Scientist: The target is a polyketide cyclase / dehydrase and lipid transport protein from the Terrabacteria group, possibly a single domain: MTTTASTTTTISAPPEHVWALLTDADWWNRADNGVVDVSGTIREGQKIKLVSELDPKRGFALRVAEVQAPRHMVWTGGMPLGLFTGRRTFTLEPAGDAACTFTMAEAFSGLLAPLILRSMPDFQASFDQFASALKTDSEA

The starting binder is this nanobody: EVQLVESGGGLVQPGRSLTLSCAASGFTLEYLVAGWYRQAPGKQRELVAAIYNRGTYYADSVKGRFTISRDNAKNSIYLQMNSLRPEDTALYYCAADDTAEGALYWGQGTQVTVSS

Colleague: All structures and outcomes here are computed, with no measurements behind them.

Scientist: Numbering sequentially along each chain, the first step is D97V+L104M. What happens to binding?

Colleague: Predicted binding increases, so this becomes the parent for the next step. In the binder's CDR3 loop, Val97 still rests against target Met79 and Met104 against target Pro80, while framework Trp106 gains target Leu81. Trading a charge for a nonpolar group plausibly suits this greasy loop, though neither swap is tested alone.

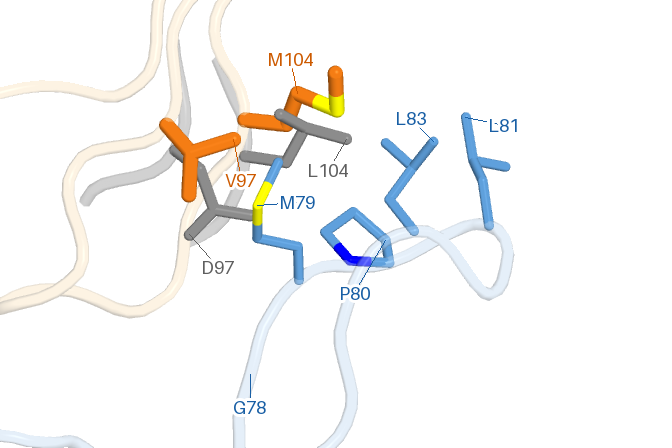
D97V+L104M beside target Met79, Pro80 and Leu81, with old side chains gray, new ones orange and target residues blue. Here and below, any dashes link polar atoms that lie close in one sampled model; only those that persist from model to model count as bonds in the text.

Scientist: Would dropping T56S+Y57N mean missing a better binder?

Colleague: No, predicted binding declines sharply. Position 56 in CDR2 only grazes target Leu115 either way. Binder Tyr57 lies against target Leu111 and Leu112, whereas Asn57 meets Leu112 and Leu115. A small polar amide probably covers these leucines poorly.

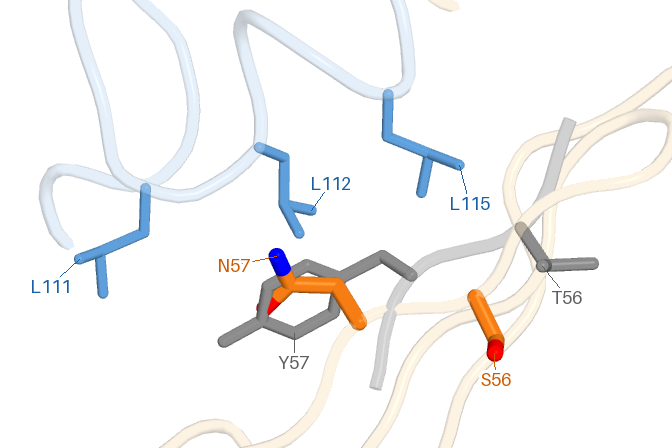
T56S+Y57N beside target Leu111, Leu112 and Leu115.

Scientist: Is binding gained or reduced with E30R+R54D?

Colleague: Gained, in the prediction, and both swaps carry forward. Position 30 in CDR1 has no stable contact before or after, and Asp54 in CDR2 gives up arginine's faint touch on target Ser119. The contacts don't explain this gain.

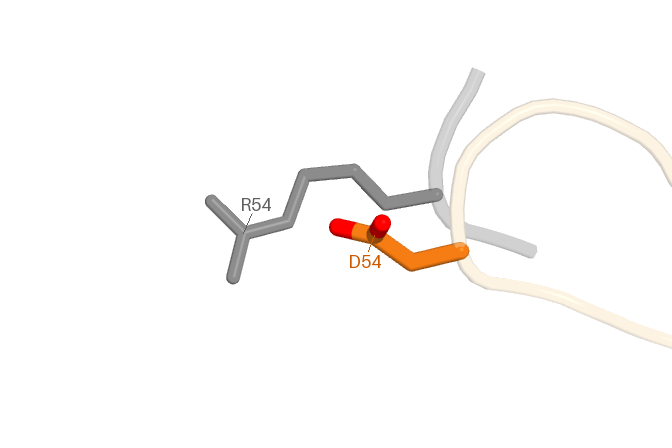
R54D, with no target residue close enough to draw.

Scientist: How does Y52R+T99I+G102E bind compared with the parent?

Colleague: More weakly, as modelled. Arg52 in CDR2 keeps target Leu115 but replaces ring packing on Ile116 and Ser119 with hydrogen bonds. In CDR3, Ile99 loses a hydrogen bond to target Arg58 while adding Met79 and Phe84, and Glu102 bonds to the backbone of target Gly78. Binder Ala50 also leaves target Leu112. The new contacts apparently don't repay the losses.

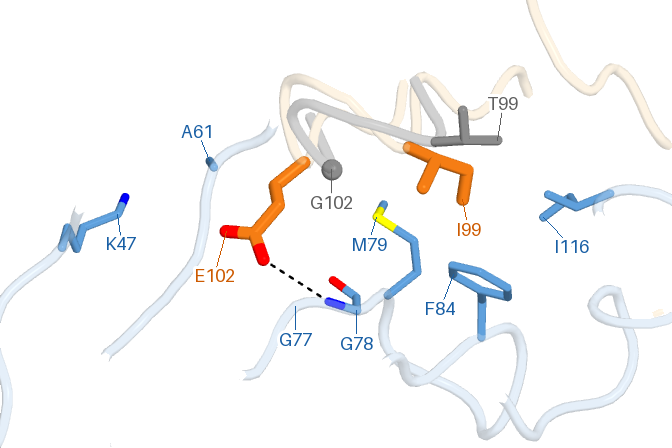
T99I+G102E among target Ala61, Gly78, Met79, Phe84 and Ile116.

Scientist: How does A34L+N53G stack up?

Colleague: Roughly level in predicted binding, so the parent stays. Position 34 in CDR1 makes no lasting contact either way. Gly53 in CDR2 loses asparagine's hydrogen bond to target Ser119, suggesting that bond is dispensable.

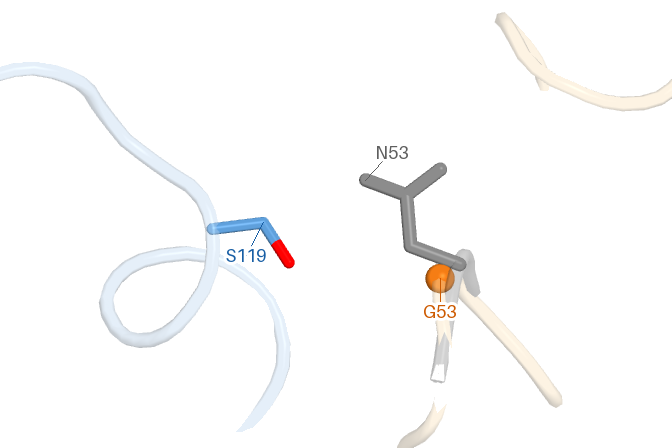
N53G beside target Ser119.

Scientist: What happens to binding with V33F+A100I?

Colleague: It is predicted to fall steeply. Phe33 in CDR1 keeps target Met79 but exchanges Ile116 for Leu112. In CDR3, Ala100 nestles against target Arg58 and Phe60 and forms a backbone hydrogen bond with Ala61; Ile100 merely skims Lys49, Lys57 and Gly59. Binder Asp98 also loses its salt bridge to target Arg58. The added bulk may unseat the loop.

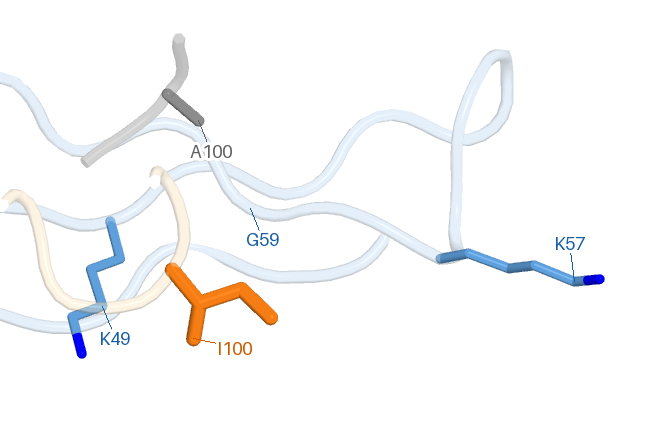
A100I near target Lys49, Lys57 and Gly59, with the old binder laid onto the new pose.

Scientist: Would skipping L32F+A34L+A103T mean missing a better binder?

Colleague: Yes, it is predicted to bind better and becomes the parent. None of these CDR1 and CDR3 positions holds the target, before or after. Nearby, binder Tyr31 gains target Arg58, and binder Thr99 shifts from target Ile116 to Met79. The swaps may act indirectly through loop shape, but none can be credited individually.

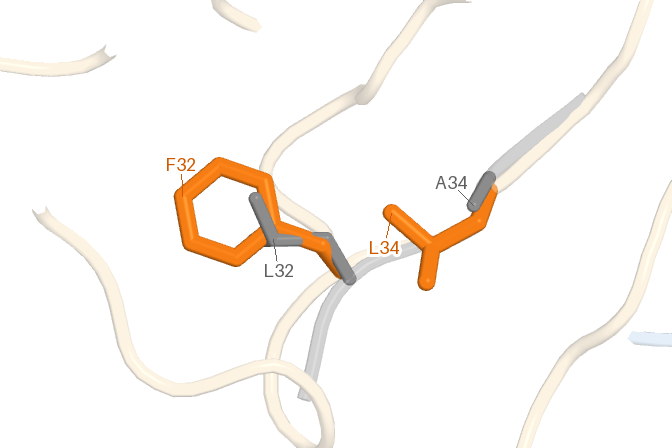
L32F+A34L, with no target residue within drawing range.

Scientist: Is binding gained or reduced with Y31H+N53D+E101Y?

Colleague: Reduced, by prediction. His31 adds a hydrogen bond to target Arg58, and Asp53 keeps the one to target Ser119. Where binder Glu101 hardly reached the surface, Tyr101 lies on target Gly59 and Ala61 and bonds to the Gly59 backbone. These richer contacts leave the decline unexplained.

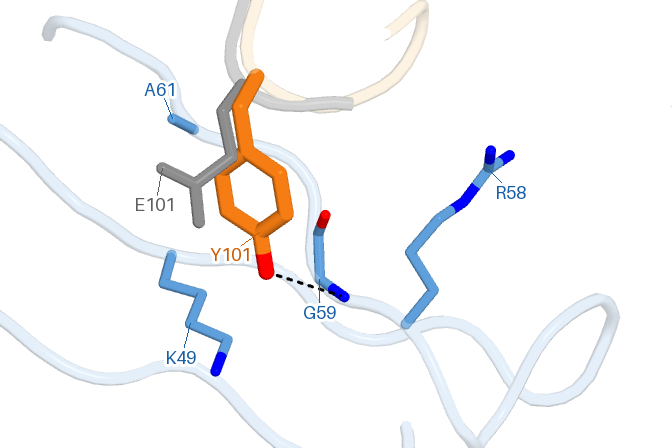
E101Y near target Lys49, Arg58, Gly59 and Ala61.

Scientist: Describe how Y52H+Y57N+T99V binds relative to the parent.

Colleague: Far more weakly, in the model. His52 retains only target Leu115, Asn57 just brushes the target's leucines, and Val99 lacks the hydroxyl that bonded to target Arg58. Binder Leu47 and Ala50 lose their leucine contacts too. Removing both tyrosines probably undermines the whole hydrophobic patch.

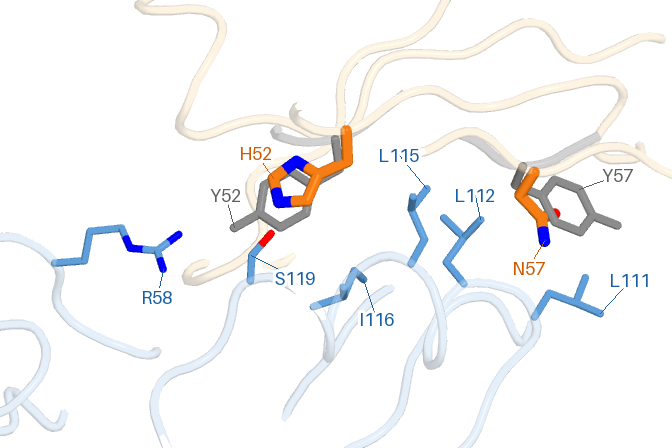
Y52H+Y57N facing target Leu111, Leu112, Leu115, Ile116 and Ser119.

Scientist: Where does G55S+Y57L stand against the parent?

Colleague: About level in predicted binding, and it isn't kept. Ser55 in CDR2 gains a hydrogen bond to target Arg118, while position 57 moves from target Leu111 and Leu112 to Pro114 and Leu115. Leucine may preserve nonpolar packing better than asparagine, though the new bond could be masking a cost.

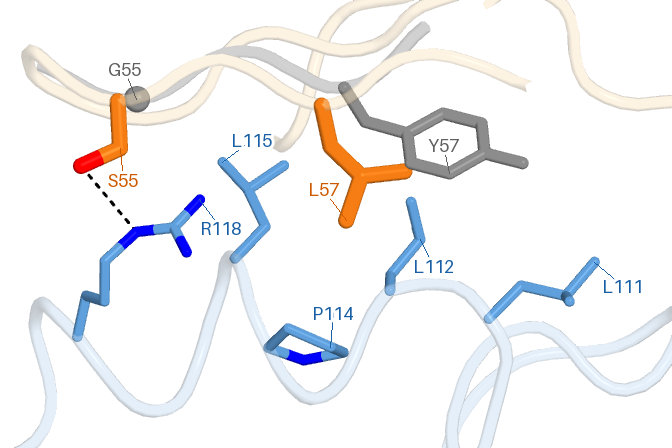
G55S+Y57L near target Leu111, Leu112, Pro114, Leu115 and Arg118.

Scientist: Suppose A100L+G102S goes in. What happens?

Colleague: Computed binding decreases. Leu100 contacts target Arg58 and Gly59 but loses Phe60 and the backbone bond to Ala61. Ser102 bonds to the backbone of target Gly78, which the binder's glycine only grazed. A larger residue at 100 may fit badly against this strand, or the loop may miss glycine's flexibility.

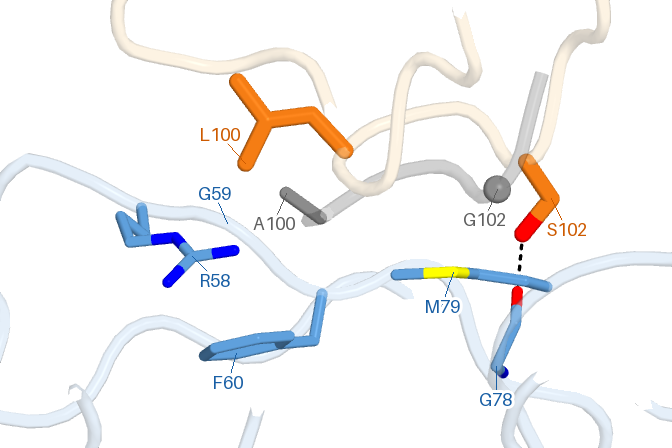
A100L+G102S beside target Arg58, Gly59, Phe60 and Gly78.

Scientist: Would leaving out A50R+Y52E cost us a better binder?

Colleague: No, predicted binding is far worse. In the parent, Ala50 sits against target Leu112, and Tyr52 covers target Leu115, Ile116 and Ser119. The variant can't be placed reliably, so its contacts are unknown. Burying two charges against this largely nonpolar surface would probably be costly.

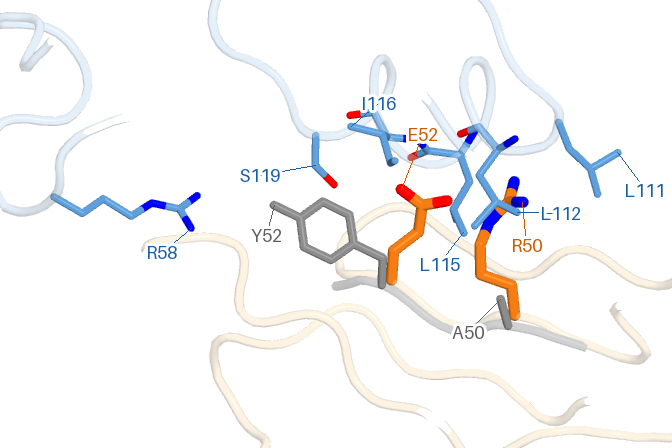
A50R+Y52E laid onto the parent's pose, near target Leu112, Leu115, Ile116 and Ser119.

Scientist: Does Y52L+A100Y gain or lose binding?

Colleague: It loses, according to the prediction. Leu52 keeps tyrosine's partners. Tyr100 preserves the backbone bond to target Ala61 and adds a hydrogen bond to target Asp55. However, binder Ala50, Thr99 and Met104 lose their links to target Leu112, Arg58 and Leu81, respectively. Keeping the backbone bond seems insufficient when neighbouring contacts suffer.

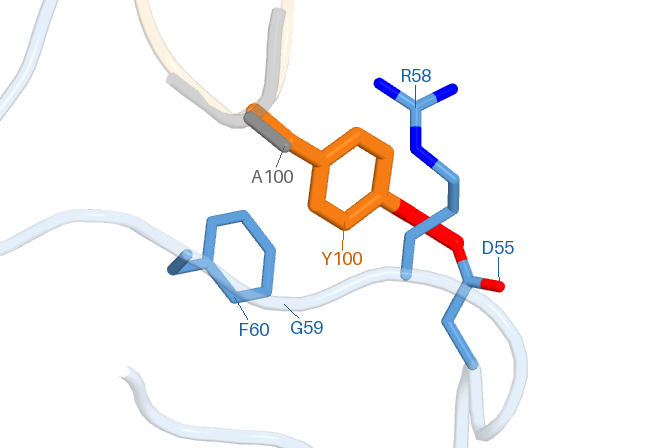
A100Y among target Asp55, Arg58, Gly59 and Phe60.

Scientist: How does N53L+M104V bind by comparison?

Colleague: Much as the parent does, in the model, so the parent stays. Leu53 gives up the hydrogen bond to target Ser119. The shorter Val104 holds target Pro80 but no longer reaches Leu81 or Leu83, suggesting methionine's extra reach isn't essential.

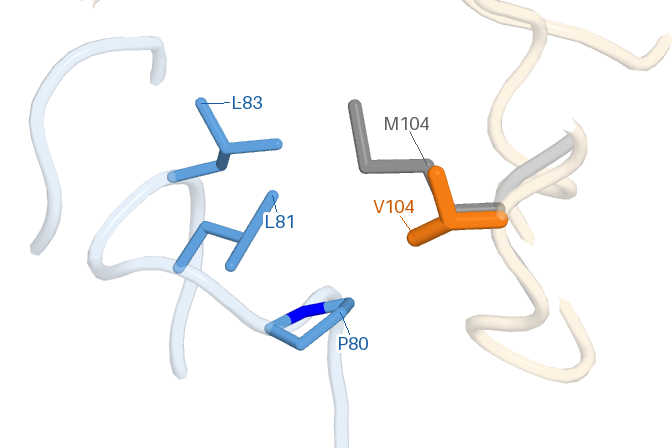
M104V beside target Pro80, Leu81 and Leu83.

Scientist: How does N53Q+Y57F stack up?

Colleague: Roughly level in predicted binding, and it isn't adopted. Gln53 touches target Ser119 without the hydrogen bond, and Phe57 covers target Leu111 and Leu112 as tyrosine does. The ring appears to matter more than its hydroxyl.

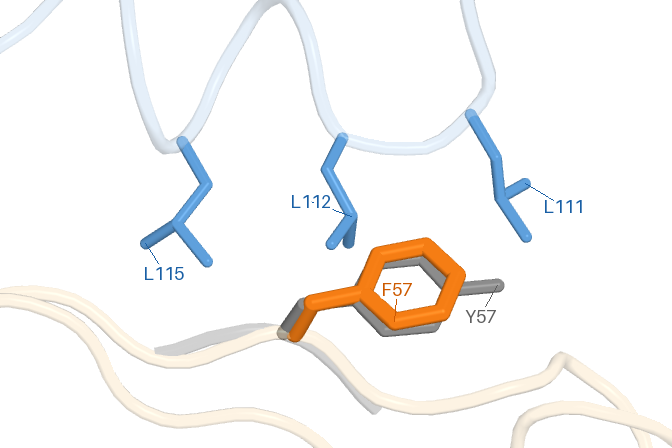
Y57F beside target Leu111, Leu112 and Leu115.

Scientist: Which design comes out best overall?

Colleague: The one carrying D97V+L104M, E30R+R54D and L32F+A34L+A103T. It has a confidently modelled interface and is predicted to bind far better than the start: EVQLVESGGGLVQPGRSLTLSCAASGFTLRYFVLGWYRQAPGKQRELVAAIYNDGTYYADSVKGRFTISRDNAKNSIYLQMNSLRPEDTALYYCAAVDTAEGTMYWGQGTQVTVSS

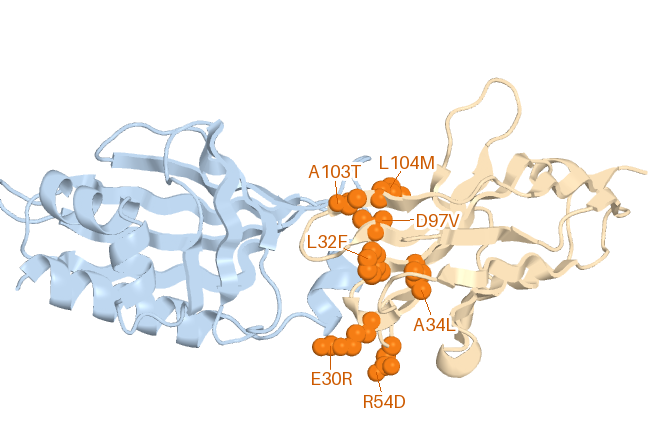
The final complex, with the target pale blue, the binder pale orange and side chains that differ from the start as orange spheres.

Scientist: What does this target want from a binder?

Colleague: The predictions favor nonpolar cover over two patches. On the first, binder Leu47, Ala50, Tyr52 and Tyr57 meet target Leu111, Leu112, Leu115 and Ile116. Tyrosine is favored at 52, where every replacement belongs to a losing step, while 57 accepts tyrosine, phenylalanine or perhaps leucine. On the second, binder Val33, Val97, Met104 and Trp106 cover the target loop from Met79 to Leu83, with valine also tolerated at 104.

Beside these patches, the predictions favor a small Ala100 bonding backbone to backbone with target Ala61, and Thr99 offering its hydroxyl to target Arg58. Binder position 53 appears fairly permissive.

Because the swaps come in groups, individual blame remains an inference. Still, the predictions argue against charges at 50 and 52, asparagine at 57, bulk at 100, and extra hydrogen bonds bought at the expense of existing packing.